Side-chain substitutions in a minibinder designed against NinB

The binder covered a largely helical surface of the NinB protein from an unclassified Caudoviricetes phage, where aliphatic and aromatic side chains lay beside a polar loop and several charged residues. All structures and all effects of sequence changes were inferred by computation, and none was measured.

Target sequence: MNDYKLNSETILGFMGLVNTLDLDQKSYRVKITEWRDKRSLSQNNLYWMWLNEISNQIEQRLKQCHDAETLHEYMKMQFCPQQEVAIGSNKASVKFRSTSKLQAGEMHHYLTKIEQWAIERGFKLTVPIDSQYAELAREQER

Starting binder sequence: SKISEEDRREFREIAEELFKIMPPEEAKKHSDYYEPQFKKARGSSPRKFLLHFVLLALEMERYSPELFEKFIEFRDRILQ

Structure prediction before any mutation:
Amino acid sequence: MNDYKLNSETILGFMGLVNTLDLDQKSYRVKITEWRDKRSLSQNNLYWMWLNEISNQIEQRLKQCHDAETLHEYMKMQFCPQQEVAIGSNKASVKFRSTSKLQAGEMHHYLTKIEQWAIERGFKLTVPIDSQYAELAREQER
Amino acid sequence: SKISEEDRREFREIAEELFKIMPPEEAKKHSDYYEPQFKKARGSSPRKFLLHFVLLALEMERYSPELFEKFIEFRDRILQ
Repeated sequence: MNDYKLNSETILGFMGLVNTLDLDQKSYRVKITEWRDKRSLSQNNLYWMWLNEISNQIEQRLKQCHDAETLHEYMKMQFCPQQEVAIGSNKASVKFRSTSKLQAGEMHHYLTKIEQWAIERGFKLTVPIDSQYAELAREQER
Repeated sequence: SKISEEDRREFREIAEELFKIMPPEEAKKHSDYYEPQFKKARGSSPRKFLLHFVLLALEMERYSPELFEKFIEFRDRILQ
């Protein structure tokens, strides 16, 4: 696997590697994608862990069954970004909600809103230090 | 047993009082979200009915101890 972590500190080393290529005799395919370290807990896995933790605490606090799917629909109503779409030739707008279409930054923001919501209501949430959520939060605090 | 139409109406009145004291944008979001839930809850058992609405109880507790007490009394009565 030919991975190279390219950033402002490594660019000169990268150009050095490019200069070792046989560009006179060969053409090369280059793919550049955003660098992500492998993580033990994705944003989606953390999300559903939190929904289950909140559901369990609701059951203990109010003595009523509750489930993570109901919380999922509620959280989408509260915090999921919405997009207005015109239908027809100027008649109406329709809002769409979709967590499956959130990019990592949007999903992070969604999770921060849910964490705040939970804190305000006295729920305790687990944030593993090696999760993507915790990593992104540390990056924002720099 | 099934939740009666009178019980559904009573709970709806409690919820509408909550929506009057919430900030208007928040109240509208919750009202729009819960309107289909009220329709789906018709003919439900008391436990299924309460499953739809336990998150409103959390908001009642935040905004009005009086409404939260009404919710608790309602819950206890329909679960008898």

The 80-residue binder met the target through its second, third and fourth helices. Each mutant was made from, and compared with, the best design up to that point, called the parent. Substitutions always refer to the binder.

L55E+E59F+R62F altered helix 3, where L55 had packed against target H66, L71 and Y74, E59 had formed a salt bridge with target R121, and R62 had rested against that same, like-charged arginine. The mutant ranked far worse, and no reliable binding mode was found. Burying a charge and removing a salt bridge were both plausible causes.

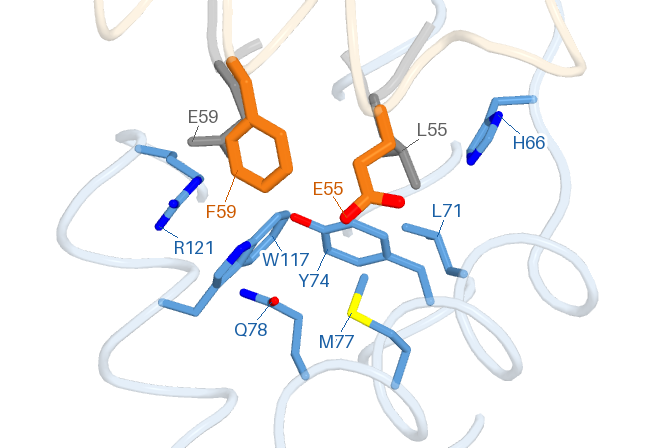
L55E and E59F overlaid on the parent's pose near target H66, L71, Y74 and R121, with old side chains gray, new ones orange and target residues blue. Throughout, dashed lines are the polar contacts of just the one model drawn; a bond that most other predictions lack is treated as absent in the text.

E59V replaced only the glutamate paired with target R121. Predicted affinity was far lower, and the complex could not be modelled with confidence. Valine can neither balance the arginine's charge nor accept its hydrogen bonds, which suggested that the salt bridge was important.

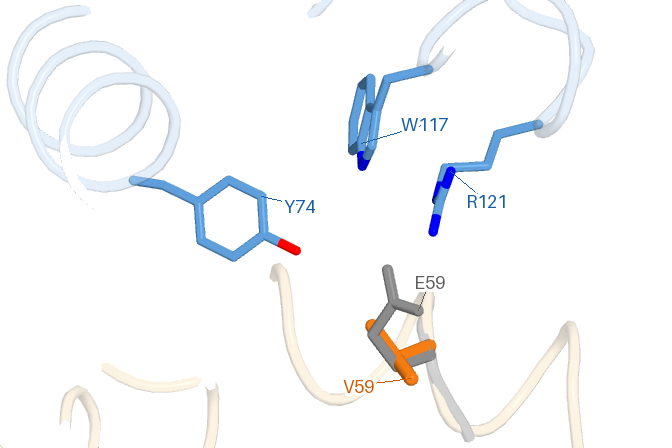
E59V with target Y74, W117 and R121.

L55Q put an amide in place of the leucine lying against target H66, L71 and Y74. This was predicted to be strongly deleterious and left the binder's placement uncertain. Even an uncharged polar group seemed unsuited to this site, probably because it would shed water without finding hydrogen-bond partners.

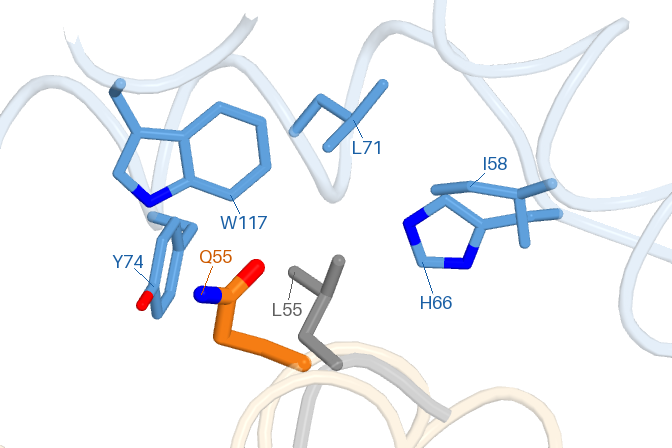
L55Q overlaid on the parent's pose, with target H66, L71 and Y74.

V54A+E61A+R75K spanned helices 3 and 4. V54 had contacted target I58, L62, Q64 and H66, and E61 had paired with target R61. R75 had lain against target Q64 and hydrogen-bonded to the backbone of target L62. The mutant was much less likely to bind, by the model, and had no dependable structure. Lost packing, lost charge pairing or lysine's shorter reach could each have contributed.

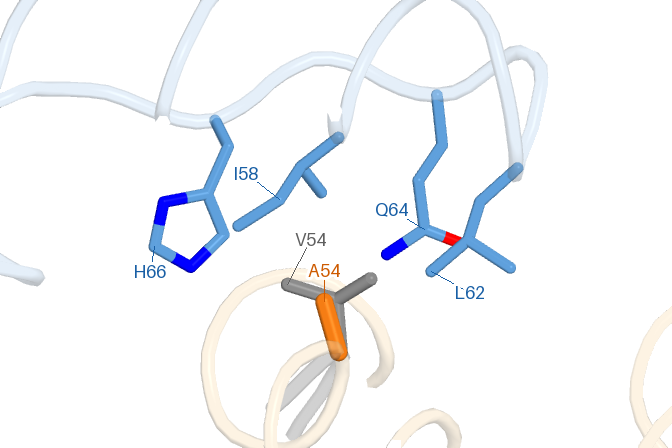
V54A with target I58, L62, Q64 and H66.

F68A+R75Q changed two helix 4 residues that met target L62, F68 through packing and R75 through its hydrogen bond to the backbone. The result was a large predicted loss, with no credible arrangement of the complex. Helix 4 may have needed its hold on L62, although the two substitutions could not be separated.

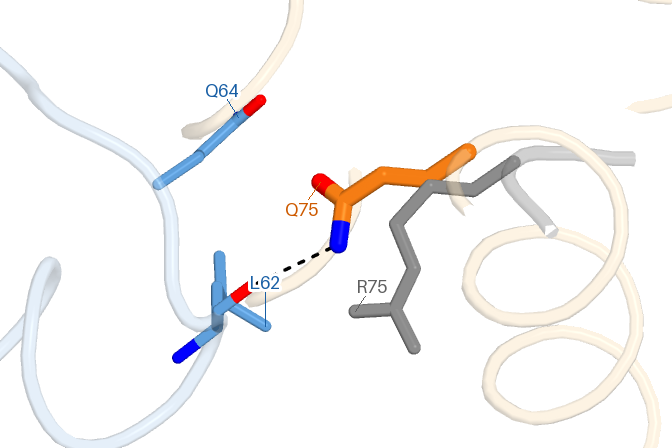
R75Q with target L62 and Q64.

H30Y+L58M replaced a helix 2 histidine that was packed against and hydrogen-bonded to target Y74, and a helix 3 leucine nestled among target I58, L62, W117 and F123. It ranked far below the parent, and its position on the target was unresolved. The larger ring may have crowded Y74, or flexible methionine may have filled the hydrophobic site less well.

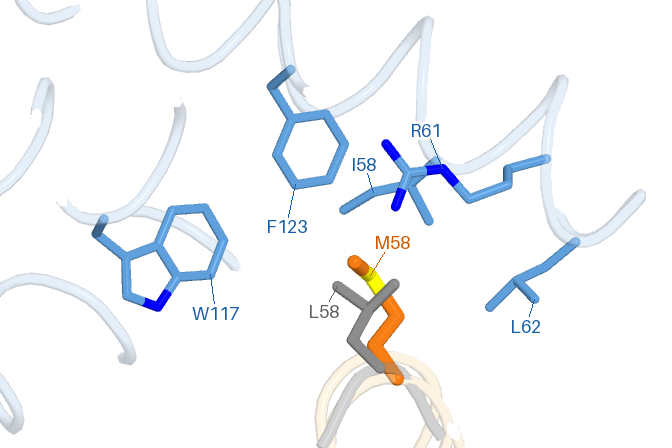
L58M with target I58, L62, W117 and F123.

Y33M+V54Q exchanged the helix 2 tyrosine lying on target Y74 and M77, and the valine beside target I58, L62, Q64 and H66. Predicted affinity was lower. M33 kept the tyrosine's partners, while Q54 gained a hydrogen bond to the backbone of target C65 but left I58 and L62. Binder H30, L58 and R75 also lost some packing. The new polar bond apparently did not make up for the lost nonpolar contact.

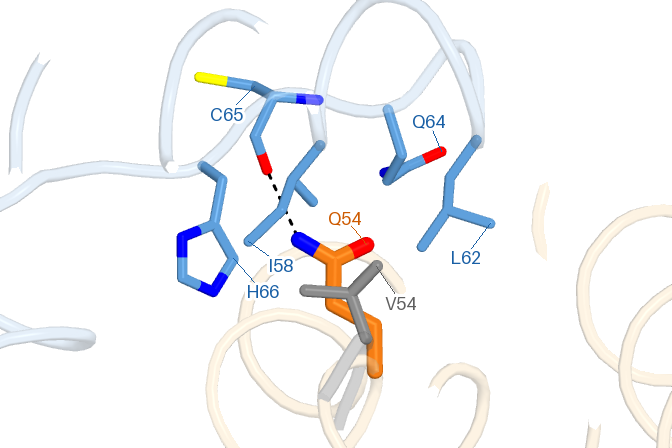
V54Q with target I58, L62, Q64, C65 and H66.

K29T shortened a helix 2 lysine that had touched target M77 and hydrogen-bonded to the backbone of target Q78. The substitution was predicted to be neutral and was not retained. Threonine lay against both residues without that bond, and binder L58 lost contact with target L62. The lysine's length and charge thus appeared dispensable.

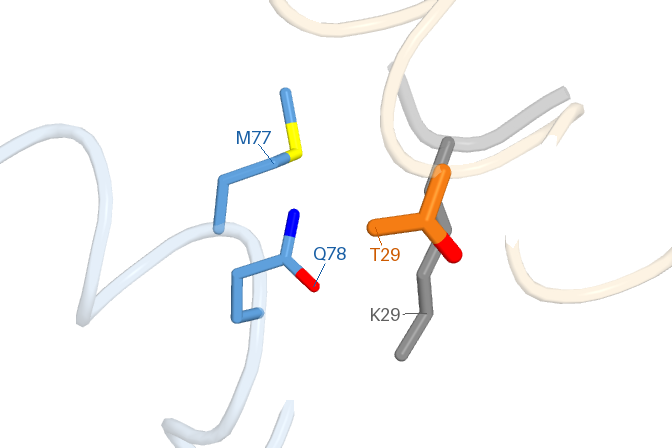
K29T with target M77 and Q78.

H30Y+L58P again changed the histidine on target Y74 and the leucine among target I58, L62, W117 and F123. The predicted loss was large, and no trustworthy complex emerged. Proline would be expected to distort helix 3, but because H30Y accompanied both substitutions at position 58, neither position could be assigned the loss.

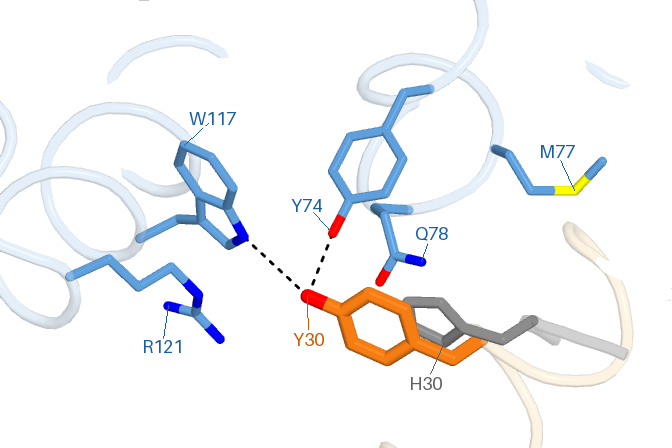
H30Y with target Y74, M77 and Q78.

K29L+Y33V placed aliphatic side chains where K29 had met target M77 and Q78 and Y33 had covered target Y74 and M77. By the model, binding became much less likely, with no well-defined pose. Since position 29 had tolerated threonine, the likelier cause was a valine too short to replace the ring.

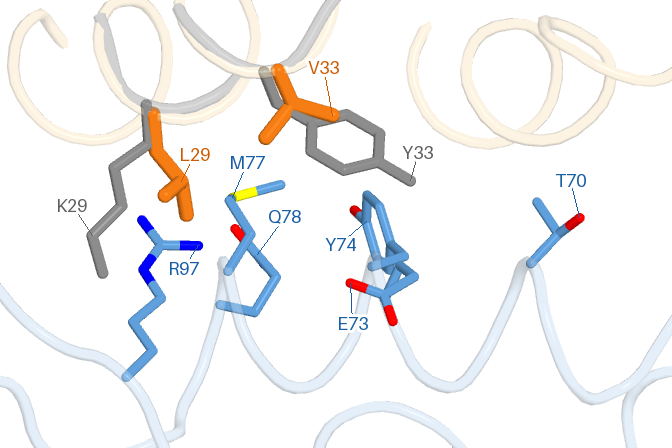
Y33V and K29L overlaid on the parent's pose, with target Y74, M77 and Q78.

Y34W+V54Y enlarged a helix 2 tyrosine that only grazed target Y74, and the valine enclosed by target I58, L62, Q64 and H66. The mutant ranked far worse. W34 made no persistent contact, and Y54 kept the valine's partners except Q64. Binder L50 and R75 also lost their packing on Q64, and L55 on target H66, suggesting that the bulky ring had displaced the target's loop.

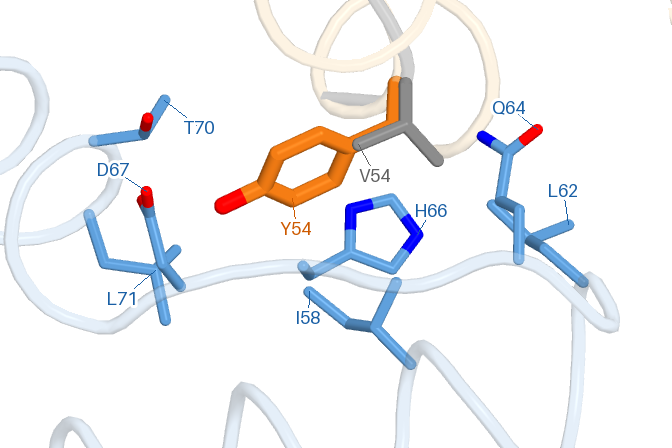
V54Y with target I58, L62, Q64 and H66.

Y33F+F71A removed the hydroxyl from the ring on target Y74 and M77 and truncated a helix 4 phenylalanine that brushed target Q64. Predicted affinity was essentially unchanged, so the parent was kept. F33 held both partners and added target E73, while A71 had no lasting contact. Binder L50 and L51 gained backbone hydrogen bonds to the loop, but E61 lost its salt bridge. Neither the hydroxyl at 33 nor the ring at 71 seemed essential.

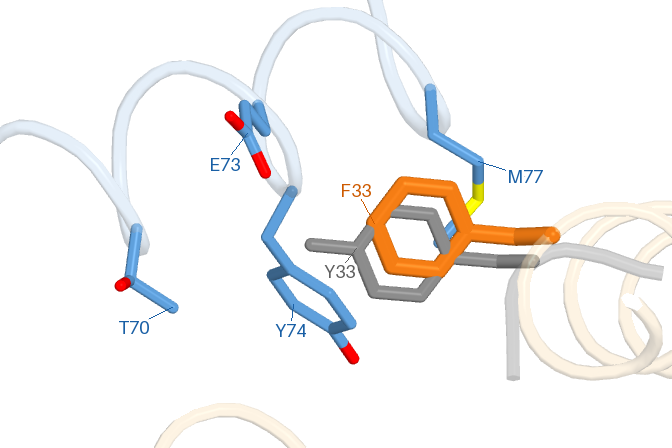
Y33F with target E73, Y74 and M77.

L55V shortened the leucine that touched target H66, L71 and Y74. It was predicted to be beneficial, and the mutant became the parent. Valine packed only on Y74. Binder L51 gained contact with target D67, while L50 and V54 lost some packing. These contacts did not readily explain the gain, though a smaller group that remained nonpolar, unlike glutamate or glutamine, may have let the helix settle better.

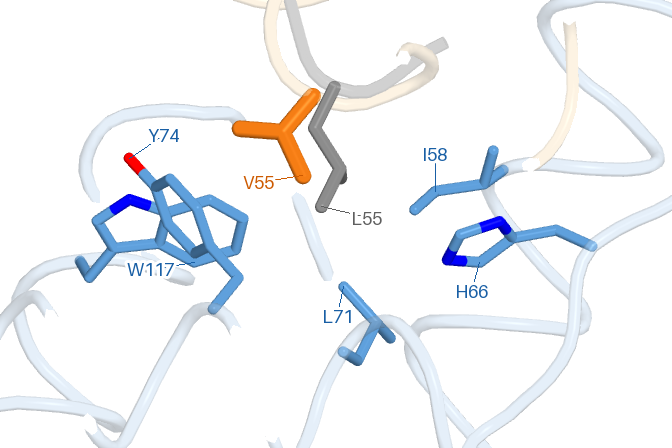
L55V with target H66, L71 and Y74.

L51N+F71Y made two side chains more polar: the helix 3 leucine against target H66, D67 and T70, and the phenylalanine at the fringe of target Q64. The mutant ranked better, and both substitutions were carried forward. N51 stayed on H66 and hydrogen-bonded to T70 and to the side chain and backbone of D67, while Y71 hydrogen-bonded to Q64. Both plausibly suited this polar edge, and neither could be credited alone.

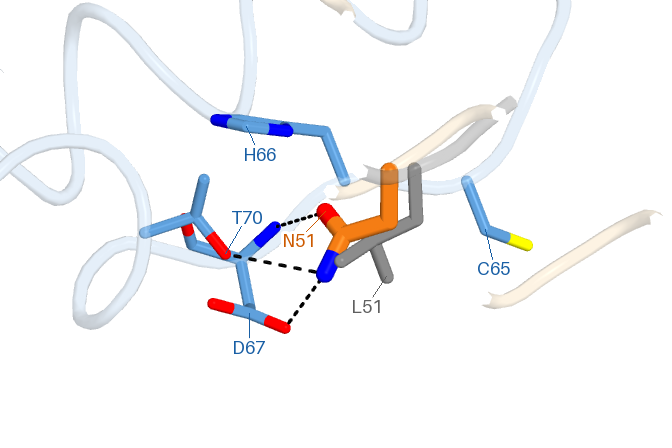
L51N with target C65, H66, D67 and T70.

K29N+K40R changed two helix 2 lysines. In this parent, K29 packed on target M77 and Q78 and hydrogen-bonded to the latter, whereas K40 had no regular partner. There was neither a predicted gain nor a loss, and the pair was set aside. N29 kept only a hydrogen bond to Q78, and R40 stayed clear of the target, consistent with position 29 accepting varied polar residues.

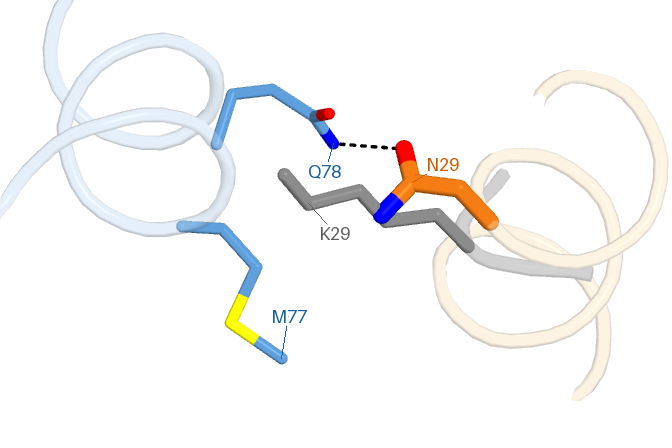
K29N with target M77 and Q78.

E61F replaced a helix 3 glutamate that was by then only marginally in contact with target R61. Predicted affinity fell. The phenylalanine found no stable partner, although binder H30 and L50 gained hydrogen bonds to the target. Even a loosely paired glutamate may have offered useful electrostatic attraction that an exposed ring could not.

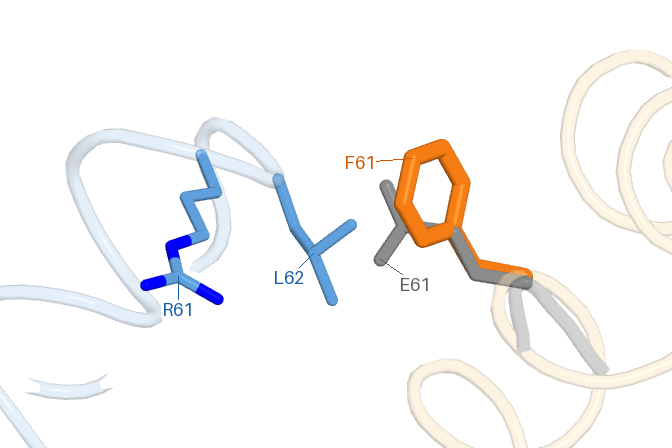
E61F with target R61 and L62.

F38M+H52S+R62F altered F38 in helix 2, which had no consistent target contact, H52 in helix 3, which skimmed target T70, and R62, which sat against the like-charged target R121. This gave a predicted gain and a new parent. M38 remained off the interface, S52 lightly touched target H66, and F62 packed on target E120 and R121. Binder Y34 now lay on target Y74, while N51 lost its bonds to target D67. Relief of charge repulsion was a plausible cause, though it was not isolated. R62F had earlier appeared beside L55E and E59F, which probably explained that mutant's loss.

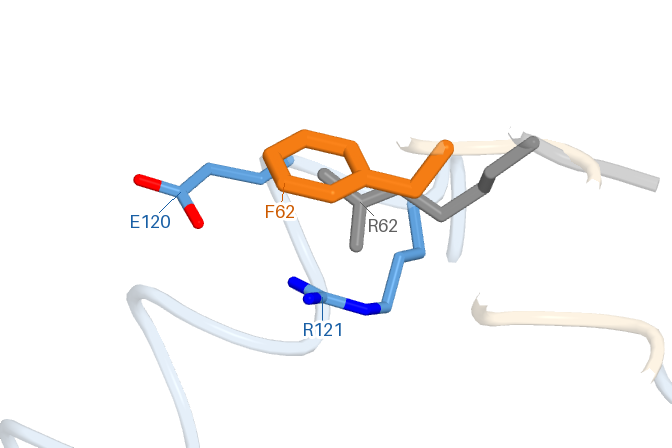
R62F with target E120 and R121.

Y33F+F62Y removed one hydroxyl and added another. Y33 had packed on target Y74 and M77 and hydrogen-bonded to the Y74 backbone, and F62 had lain on target E120 and R121. The mutant ranked level with the parent and was not adopted. F33 lost the hydrogen bond and added contact with target E73, while Y62 kept its packing and hydrogen-bonded to E120. The rings seemed to matter more than their hydroxyls, unless opposing effects cancelled.

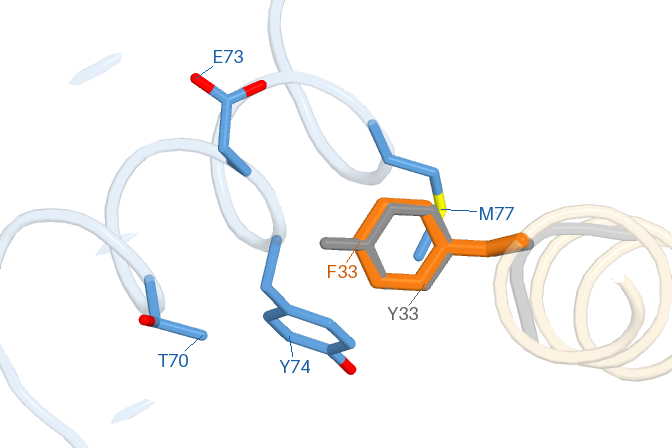
Y33F with target E73, Y74 and M77.

The best design overall carried F38M+L51N+H52S+L55V+R62F+F71Y. It ranked far better than the starting binder, and its interface was predicted with confidence.

Final binder sequence: SKISEEDRREFREIAEELFKIMPPEEAKKHSDYYEPQMKKARGSSPRKFLNSFVVLALEMEFYSPELFEKYIEFRDRILQ

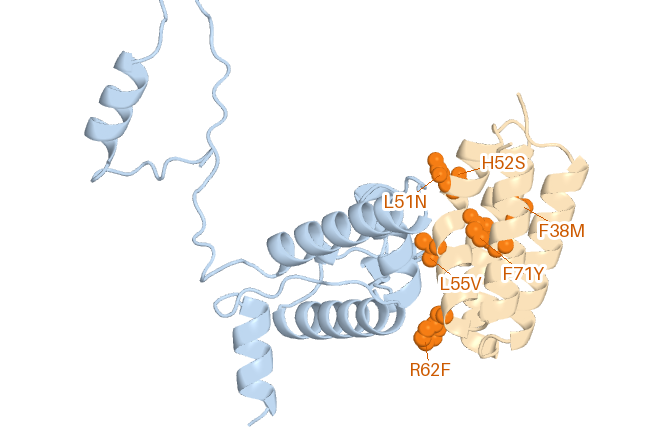
The final complex, with the target pale blue, the binder pale orange and side chains that differ from the start as orange spheres.

For this target, the predictions favored a compact nonpolar center on helix 3, with valines at binder positions 54 and 55 and leucine at 58, together covering target I58, L62, H66, Y74 and F123. Beside it they favored E59, paired with target R121 and hydrogen-bonded to target W117, and E61 opposite target R61. Less certainly, they preferred an aromatic residue to arginine at binder position 62, and hydrogen-bonding N51 and Y71 along target Q64 to H66. Target Y74 and M77 suited an aromatic ring at binder position 33, while position 29 was permissive. Binder H30 on target Y74, and binder F68 and R75 on target L62, appeared worth keeping, although they were changed only in combinations. The predictions argued against polar side chains at binder position 55 and nonpolar replacements for either glutamate and, on evidence from combined substitutions, against resizing V54, shrinking the ring at 33 or placing proline in helix 3.